Designing an antibody Fv against tenascin

Target sequence: MRLDAPSQIEVKDVTDTTALITWMPPSQPVDGFELTYGIKDVPGDRTTIDLTEDENQYSIGNLKPDTEYEVSLISRRGDMSSNPAKETFTTGLAAALEHHHHHH

Starting Fv, with each chain numbered sequentially: VH: EVQLQQSGAELVRPGSSVKISCKGSGYSFTLYRMNWVKQRPGQGLEWIGQISPHNGVTNYNGKFKGKATLTADKSSSTAYMQLSSLTSEDSAVYFCASNRNLGRKRSVFWGQGTSVTVSS VL: DIVLTQSPASLTVSLGQRATISCRASESLYKGRLEKLHWYQQKPGQPPKLLIYRASNLASGIPARFSGSGSRTDFTLTINPVEADDVATYYCQQDRSKRLTFGGGTKLEIK

Computed backbone of the complex, before any changes:
């Protein structure tokens, strides 16, 4: 039997180096989540974070500016795992480049 | 294999500060959160707080807010706990521990402990 | 904070007998259909070792003579049969809240 994936995965508050990932946990009991991200089309360079069962958001950091990323999220319980819930996003331009237009 | 290696014993004066390190090896350092636990001689376990090495987010036991400061350095795979304004009540063994939720069964990896003795 | 009260504070059993250790929580540890109560063993001079997670699941490498049961606020660790290697202090621990707490501990001795 396969676990349900997290639903409503969203990427919010994207900066040049950070992004907030949010989701709705499945109604089934889970032991936690596996969040994996990396630059789209560069499959060998992935970062994975072990998340607890009561989390529904996580801030990822140390991202490269102006770069497209893929994020995936898997529910886990014992030996069972869900299909990944996936999203993509693109980080903002580096602060130095935006400086000459206006400050934020 | 996962290992957490803590810095050595500290003998310090009241009112000073101390910084304890916990170096992770055998895994991706940012994968797991790091907990810190206090144990005074002959006493039980007391949770101090937790840090995510990936993004630096911390969560403290309110009793230790202002006493303990948790940081992590991804480049050296090392977590730190600084204890400030030391008193005799801070004399204890301090453990780092990393909870692993991924895998077939849950596991927890512990450092060997760091003894801090505060004496005048 | 969630208070965990262990009983007894210490117990002495004969080799081959059953040891039973109780943990009572000040509020329910049930969250997300899981009992957020865990058991640790600690021998002198060593860090704690996870025995049981989520009330009743054996951790990696733990022999089946350790078992856990209970729900909500009342939990039990059972060691049956007790062996000489089981001389240690046992702690329950909750992560139902973000503020993790431990029980006060139960010392097990062999007579």
């Amino acid at each position: 039997m396969r676990l349900d994936a997290p639903s409503q995965i969203e990427v919010k508050d994207v900066t040049d180096t950070t992004a907030l990932i949010t989701w709705m946990p499945p109604s089934q009991p889970v032991d936690g989540f596996e969040l994996t991200y990396g630059i789209k089309d560069v499959p060998g360079d992935r970062t994975t974070i072990d998340l607890t069962e009561d989390e529904n958001q996580y801030s990822i950091g140390n991202l490269k500016p102006d770069t497209e990323y893929e994020v995936s999220l898997i529910s886990r319980r014992g030996d069972m795992s869900s299909n990944p819930a996936k999203e993509t996003f693109t980080t903002g331009l580096a602060a130095a480049l935006e400086h000459h237009h206006h400050h934020h | 294999e996962v290992q957490l290696q803590q810095s050595g014993a500290e003998l310090v004066r009241p009112g000073s500060s101390v910084k304890i390190s916990c170096k992770g090896s055998g895994y991706s350092f940012t994968l797991y959160r790091m907990n810190w636990v206090k144990q005074r001689p002959g006493q039980g376990l007391e949770w101090i707080g937790q840090i995510s090495p990936h993004n630096g987010v911390t969560n403290y036991n309110g009793k230790f807010k202002g006493k303990a400061t948790l940081t992590a350095d991804k480049s050296s795979s090392t977590a730190y706990m600084q204890l400030s304004s030391l008193t005799s009540e801070d004399s204890a063994v301090y453990f780092c521990a990393s909870n692993r939720n991924l895998g077939r069964k849950r596991s927890v990896f512990w450092g060997q402990g760091t003894s801090v003795t505060v004496s005048s | 904070d969630i208070v965990l009260t262990q009983s007894p504070a210490s117990l002495t059993v004969s080799l081959g007998q059953r040891a039973t250790i109780s943990c009572r929580a000040s509020e329910s540890l049930y969250k997300g259909r899981l009992e957020k109560l865990h058991w640790y063993q600690q021998k002198p001079g060593q860090p704690p070792k996870l025995l049981i997670y989520r009330a009743s699941n054996l951790a990696s490498g733990i022999p089946a003579r350790f078992s856990g049961s209970g729900s909500r606020t009342d939990f039990t660790l059972t060691i049956n049969p007790v062996e000489a290697d089981d001389v240690a202090t046992y702690y329950c621990q909750q992560d139902r809240s973000k503020r993790l707490t431990f029980g006060g501990g139960t010392k097990l001795e062999i007579k």

All structures and outcomes here are computed, so every statement about binding is a prediction rather than a measurement.

Problem: The first step mutates heavy-chain Leu102 to Trp in CDR-H3. The leucine rests against target Glu34, Asp50 and Arg76, and its backbone hydrogen-bonds to Asp50. What does a larger side chain do here?

Solution: The modelled interface deteriorates sharply, and the starting design remains the parent, the best design so far. The variant cannot be placed reliably on the target. The rigid indole is probably too bulky for the space among these charged side chains.

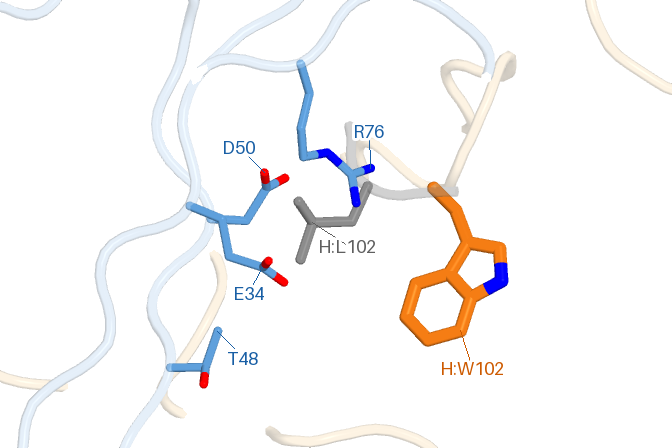
Heavy-chain Leu102 to Trp near target Glu34, Asp50 and Arg76, with the old side chain gray, the new one orange and target residues blue. Throughout, dashed lines are the polar contacts of just the one model drawn; the text goes by what most predictions agree on, which may be fewer bonds.

Problem: Heavy-chain Thr30, in CDR-H1, only grazes target Thr47, Thr48 and Ile49. How does mutating Thr30 to Lys turn out?

Solution: It is expected to hurt badly and is dropped. No dependable binding arrangement emerges. Such faint contacts explain little, though a long, charged side chain may fit poorly beside this uncharged stretch of strand.

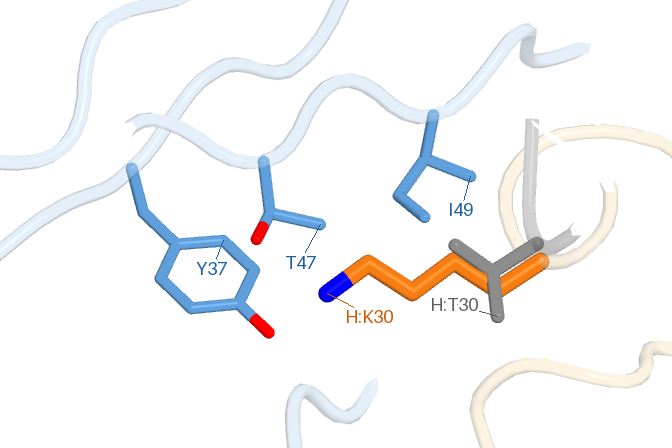
Heavy-chain Thr30 to Lys, overlaid on the parent's pose, with target Tyr37, Thr47 and Ile49.

Problem: In CDR-L1, light-chain Leu34 lies against target Pro29 and Glu53. What follows from mutating Leu34 to Arg?

Solution: The calculation favors it, and this variant becomes the parent. Arg34 trades the leucine's contacts for a salt bridge with target Asp31. This acidic area may suit arginine better, though removing the greasy leucine could matter as much as adding the charge.

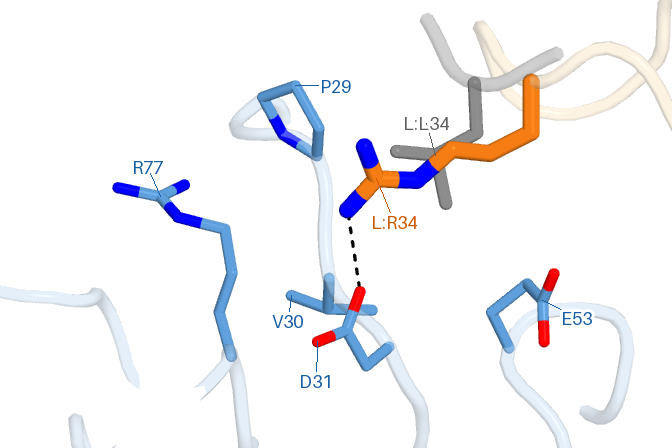
Light-chain Leu34 to Arg, with target Pro29, Asp31 and Glu53.

Problem: Heavy-chain Arg33, in CDR-H1, forms a salt bridge with target Glu55. What happens on mutating Arg33 to Phe?

Solution: The mutation is strongly disfavored, so arginine stays. The model no longer settles on a pose. An aromatic ring cannot replace the charge pairing, which probably helps position the heavy chain.

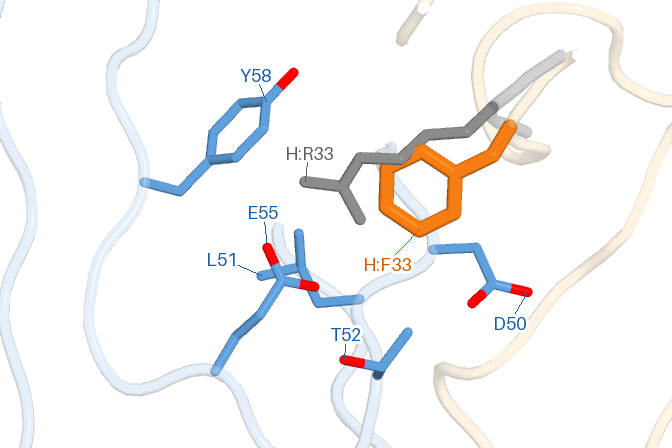
Heavy-chain Arg33 to Phe, overlaid on the parent's pose, with target Asp50, Glu55 and Tyr58.

Problem: Heavy-chain His54, in CDR-H2, hydrogen-bonds to target Tyr37 and Tyr58, touches both along with Ile49 and Ile60, and makes a backbone hydrogen bond to Asn62. How does His54 to Asp fare?

Solution: The modelled interface improves, and Asp54 is carried forward. It keeps the tyrosine hydrogen bonds and still touches Tyr37 and Ile49, but lets go of Ile60 and Asn62. Heavy-chain Asn55 now leans on target Tyr58, while light-chain Arg54 loses bonds to target Asp31 and Glu53. A compact carboxylate plausibly accepts hydrogen bonds from the tyrosine hydroxyls with less crowding than a ring.

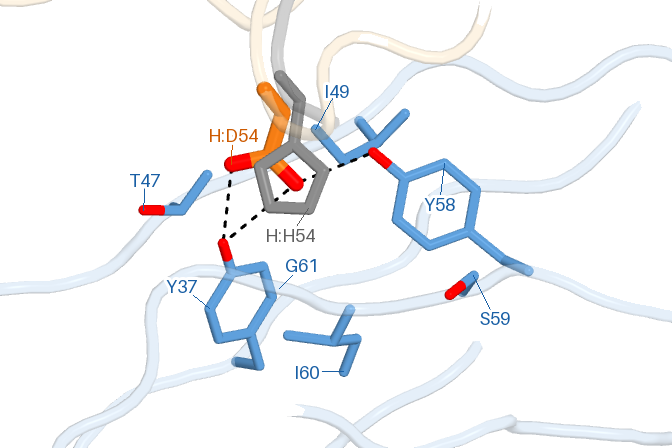
Heavy-chain His54 to Asp, with target Tyr37, Ile49, Tyr58 and Ile60.

Problem: Light-chain Lys31, in CDR-L1, touches target Asp54. Does mutating Lys31 to Arg make a difference?

Solution: Predicted binding is essentially unchanged, and the parent keeps lysine. Arg31 adds a salt bridge to target Asp54, but both side chains are positive, so the exchange probably offers little that is new.

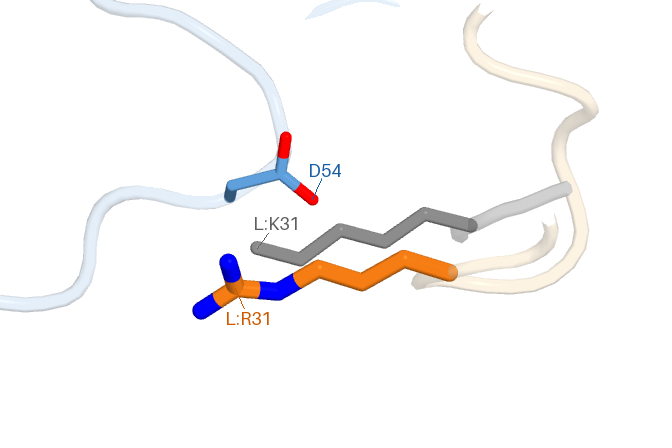
Light-chain Lys31 to Arg, with target Asp54.

Problem: This step mutates heavy-chain Arg33 to Glu, reversing the charge of the residue that pairs with target Glu55. What is the effect?

Solution: It is expected to hurt severely and is discarded. The Fv's position on the target becomes uncertain. Besides removing the salt bridge, glutamate likely repels the acidic partner.

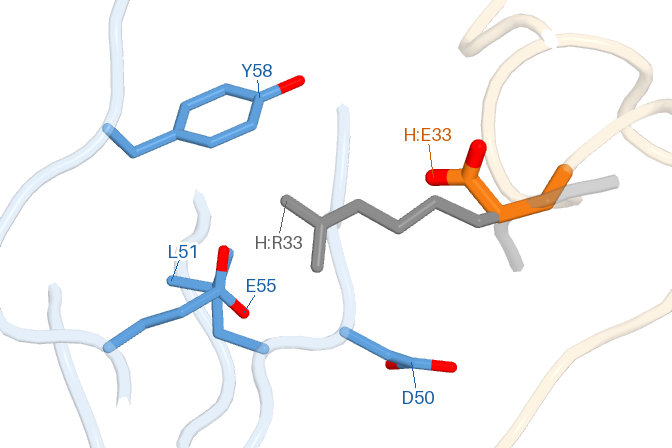
Heavy-chain Arg33 to Glu, with target Asp50, Glu55 and Tyr58.

Problem: Heavy-chain Asn55, in CDR-H2, sits against target Tyr58 and hydrogen-bonds to it and to the backbone of Ser59. What comes of mutating Asn55 to Asp, which has nearly the same shape?

Solution: The calculation strongly disfavors it, and asparagine is retained. No trustworthy complex is predicted. Aspartate lacks the amide's ability to donate a hydrogen bond, which may be what the target backbone needs. It also puts a second negative charge beside heavy-chain Asp54.

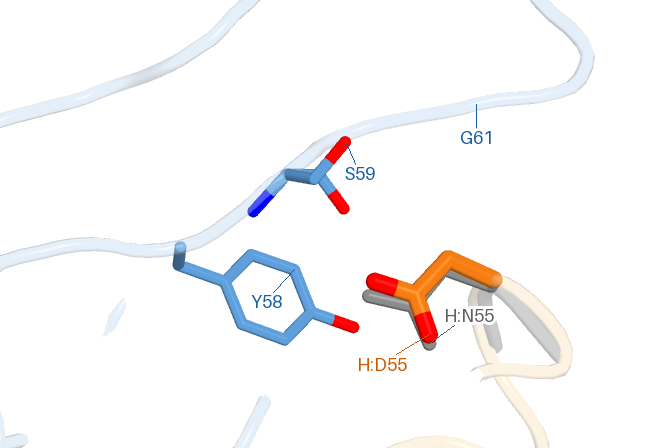
Heavy-chain Asn55 to Asp, overlaid on the parent's pose, with target Tyr58, Ser59 and Gly61.

Problem: Heavy-chain Asp54 hydrogen-bonds to target Tyr37 and Tyr58 and touches Ile49. Given those neighbours, how does Asp54 to Phe perform?

Solution: The modelled interface deteriorates greatly, leaving the parent in place. The variant finds no reliable docking position. Histidine and aspartate can both hydrogen-bond to the tyrosines and phenylalanine cannot, so this site appears to need a polar group despite its aromatic walls.

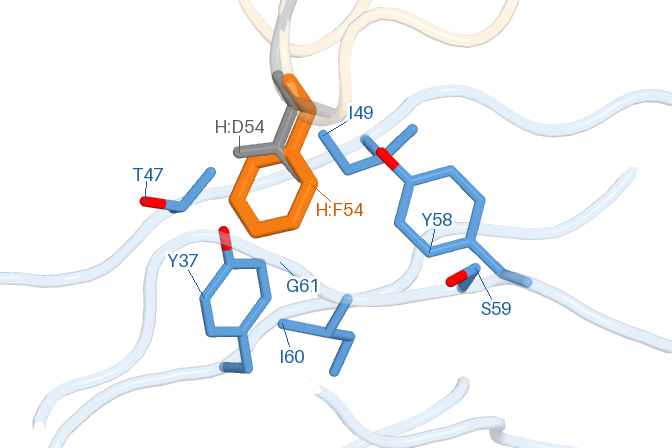
Heavy-chain Asp54 to Phe, overlaid on the parent's pose, with target Tyr37, Ile49 and Tyr58.

Problem: In the current parent, heavy-chain Leu102 contacts target Asp31, Gly32, Asp50 and Arg76. What does mutating Leu102 to Gln do?

Solution: The calculation rates the two about equally, and leucine stays. Gln102 hydrogen-bonds to target Glu34 in place of the leucine's packing, while heavy-chain Asn101 loses its backbone hydrogen bond to target Asp50. The gain and the losses may simply cancel.

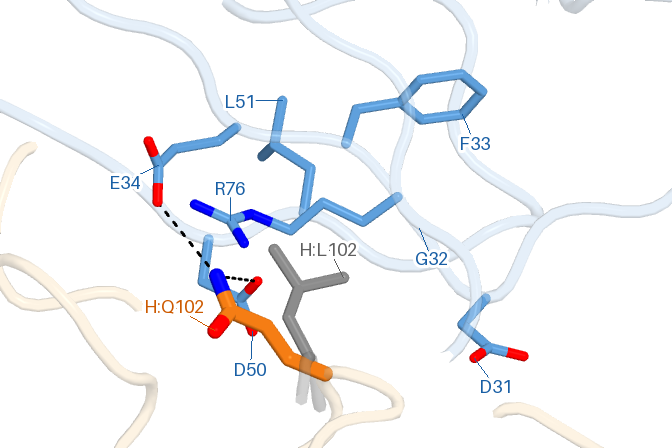
Heavy-chain Leu102 to Gln, with target Glu34, Asp50 and Arg76.

Problem: Now heavy-chain Leu102 is mutated to His, putting a small ring where leucine meets target Asp31, Gly32, Asp50 and Arg76. What results?

Solution: It is expected neither to help nor to hurt appreciably, and is not adopted. His102 nestles against target Glu34, Asp50 and Arg76. With leucine, glutamine and histidine all tolerated, size seems to matter more here than polarity, and tryptophan probably exceeds the limit.

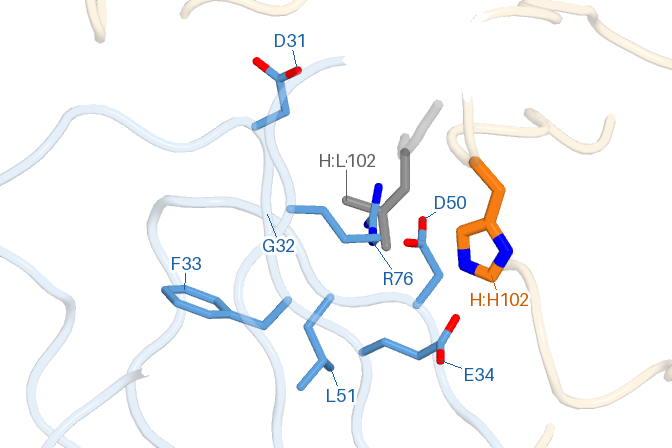
Heavy-chain Leu102 to His, with target Glu34, Asp50 and Arg76.

Problem: Mutating heavy-chain Arg33 to Leu sets an aliphatic side chain opposite target Glu55, the arginine's salt-bridge partner. How is this received?

Solution: It is heavily disfavored and set aside, with no well-defined pose. Aromatic, acidic and aliphatic replacements share this fate, which points to the positive charge and reach of arginine as the important features.

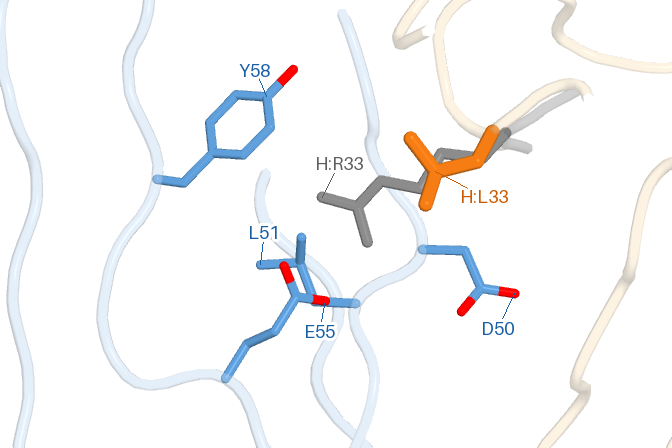
Heavy-chain Arg33 to Leu, overlaid on the parent's pose, with target Asp50, Glu55 and Tyr58.

Problem: Light-chain Arg34 makes a salt bridge with target Asp31. What happens when Arg34 to Gly removes the side chain altogether?

Solution: The modelled interface holds about level, and the parent keeps arginine. Gly34 has no lasting contact with the target, but light-chain Arg33 picks up target Val30 and Asp31, while heavy-chain Asn101 and Leu102 lose some contacts. The salt bridge thus looks dispensable, perhaps because the neighbouring arginine compensates. The earlier gain may owe something to losing leucine.

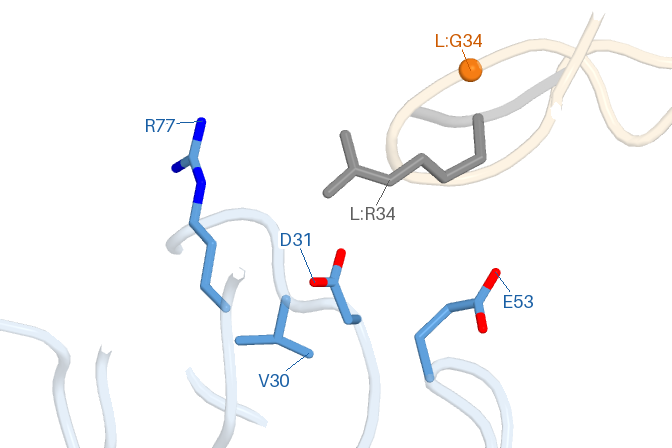
Light-chain Arg34 to Gly, with target Val30, Asp31 and Glu53.

Problem: Heavy-chain Arg104, in CDR-H3, lies against Asp79 in a target loop and forms a salt bridge with it. How does Arg104 to His compare?

Solution: The calculation has no clear preference, so arginine remains. His104 still touches Asp79 and hydrogen-bonds to it, and light-chain Arg54 gains a salt bridge with target Glu53. A hydrogen bond can apparently stand in for the charge pair at Asp79.

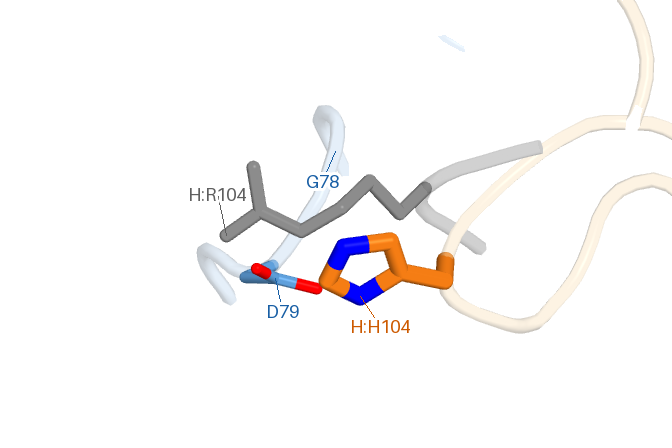
Heavy-chain Arg104 to His, with target Gly78 and Asp79.

Problem: Heavy-chain Asn55 is mutated to Trp, at the position that hydrogen-bonds to target Tyr58 and the Ser59 backbone. What does the large ring bring?

Solution: The mutation is expected to hurt a great deal and is rejected. Trp55 lies against target Tyr37 and Gly61 without the former hydrogen bonds, and heavy-chain Asp54 stops packing against Tyr37. Taken with the aspartate result, this suggests that the small, neutral amide is hard to replace.

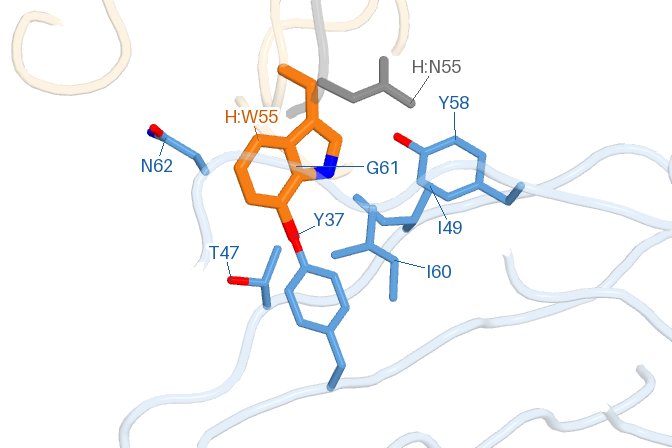
Heavy-chain Asn55 to Trp, with target Tyr37, Tyr58 and Gly61.

Problem: Light-chain Arg33, in CDR-L1, touches target Pro29. What is the outcome of mutating this Arg33 to Phe?

Solution: The modelled interface improves, making this variant the parent. Phe33 spreads over target Ser27, Gln28 and Pro29, and light-chain Arg54 regains a hydrogen bond to the backbone of target Asp31 and a salt bridge with Glu53. The arginine had no charge partner here, and a flat ring likely covers this uncharged, proline-containing loop better.

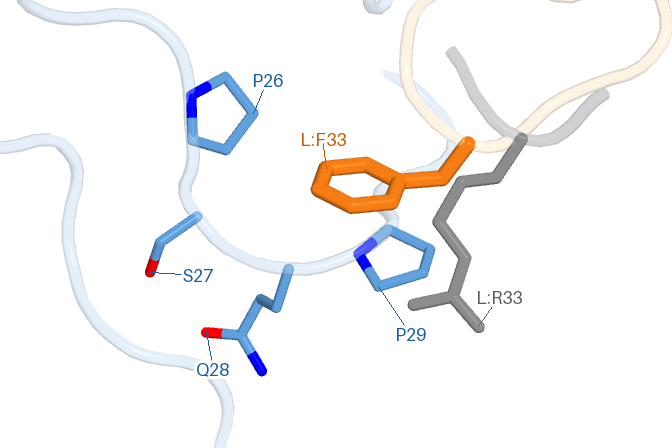
Light-chain Arg33 to Phe, with target Ser27, Gln28 and Pro29.

Problem: Heavy-chain Arg104 still pairs with target Asp79. What does mutating Arg104 to Gly do?

Solution: The calculation disfavors it, and the parent stands. Gly104 merely brushes target Asp31 and Gly78, and heavy-chain Asn101 loses a hydrogen bond and packing with target Asp50. Unlike histidine, glycine offers Asp79 no side chain, and it may also loosen CDR-H3.

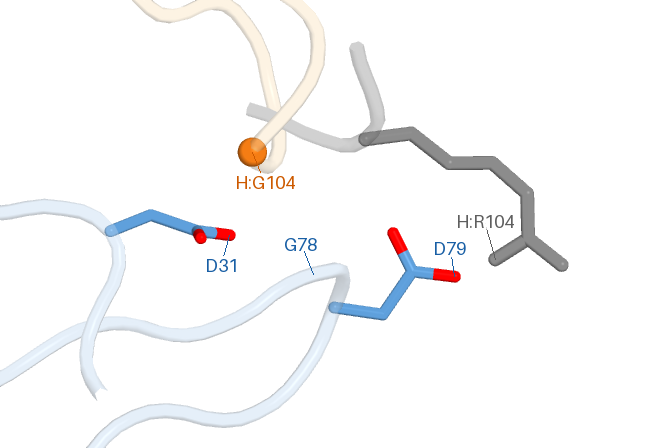
Heavy-chain Arg104 to Gly, with target Asp31, Gly78 and Asp79.

Problem: Heavy-chain Asn99, in CDR-H3, has only a glancing contact with target Asp50. What follows from mutating Asn99 to Ser?

Solution: The modelled interface deteriorates, so asparagine is kept. Ser99 makes no sustained contact with the target. Heavy-chain Tyr32 and Asn101 lose contacts with target Asp50, even as heavy-chain Arg33 and Arg100 gain some and Arg100 pairs with target Glu34. Asn99 may act indirectly, by holding the loop in shape.

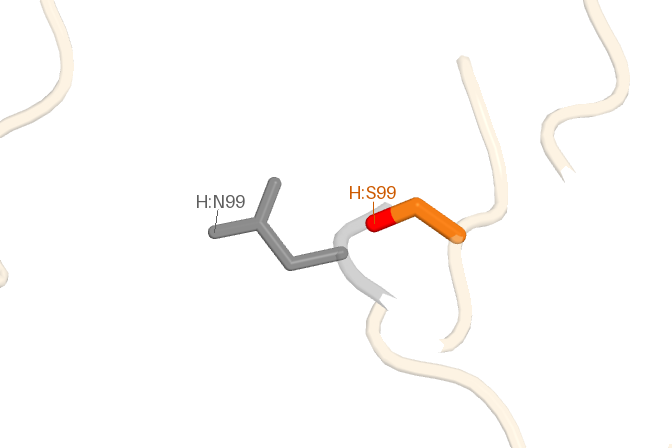
Close-up of heavy-chain Asn99 to Ser, with no target residue near enough to be drawn.

The best design overall carries light-chain Leu34 to Arg, heavy-chain His54 to Asp and light-chain Arg33 to Phe. Its interface is modelled with confidence, and it is predicted to bind far better than the starting design.

Final sequence: VH: EVQLQQSGAELVRPGSSVKISCKGSGYSFTLYRMNWVKQRPGQGLEWIGQISPDNGVTNYNGKFKGKATLTADKSSSTAYMQLSSLTSEDSAVYFCASNRNLGRKRSVFWGQGTSVTVSS VL: DIVLTQSPASLTVSLGQRATISCRASESLYKGFREKLHWYQQKPGQPPKLLIYRASNLASGIPARFSGSGSRTDFTLTINPVEADDVATYYCQQDRSKRLTFGGGTKLEIK

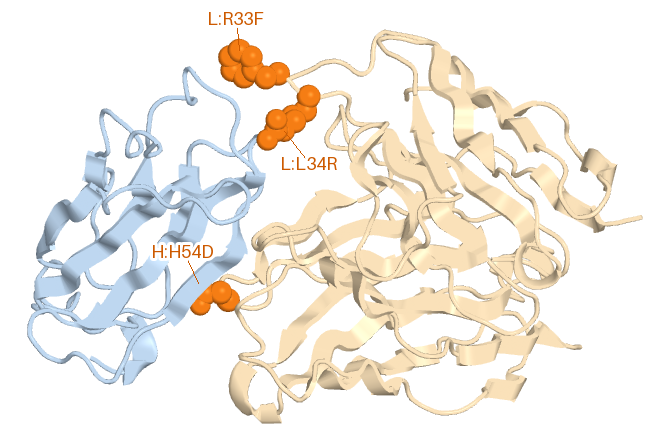
The final complex, with the target pale blue, the Fv pale orange and the side chains that differ from the start as orange spheres.

Against this target, the predictions favor a heavy chain that gathers Leu31, Tyr32, Asn101 and Leu102 around the strand carrying target Asp50. Heavy-chain position 102 accepts a medium-sized side chain, polar or not, and heavy-chain Thr30 and Asn99 are best left alone despite their faint contacts. Target Tyr37, Tyr58 and Ser59 call for compact hydrogen-bonding partners, with Asp at heavy-chain 54 and Asn at 55.

The target's acidic residues are mostly met by positive side chains. Heavy-chain Arg33 opposite target Glu55 tolerates none of the replacements tried, whereas target Asp79 accepts Arg or His at heavy-chain 104. Light-chain Lys36 and Arg54 and heavy-chain Arg106 form further salt bridges among target Asp31, Glu53 and Asp54, though none is tested by mutation. Light-chain 34 does about as well with Gly as with Arg, and the target loop from Ser27 to Pro29 favors Phe over Arg at light-chain 33.

In the heavy chain, the predictions advise against large aromatic rings at 54, 55 and 102, an acid at 55, lysine at 30, serine at 99, glycine at 104 and loss of the positive charge at 33.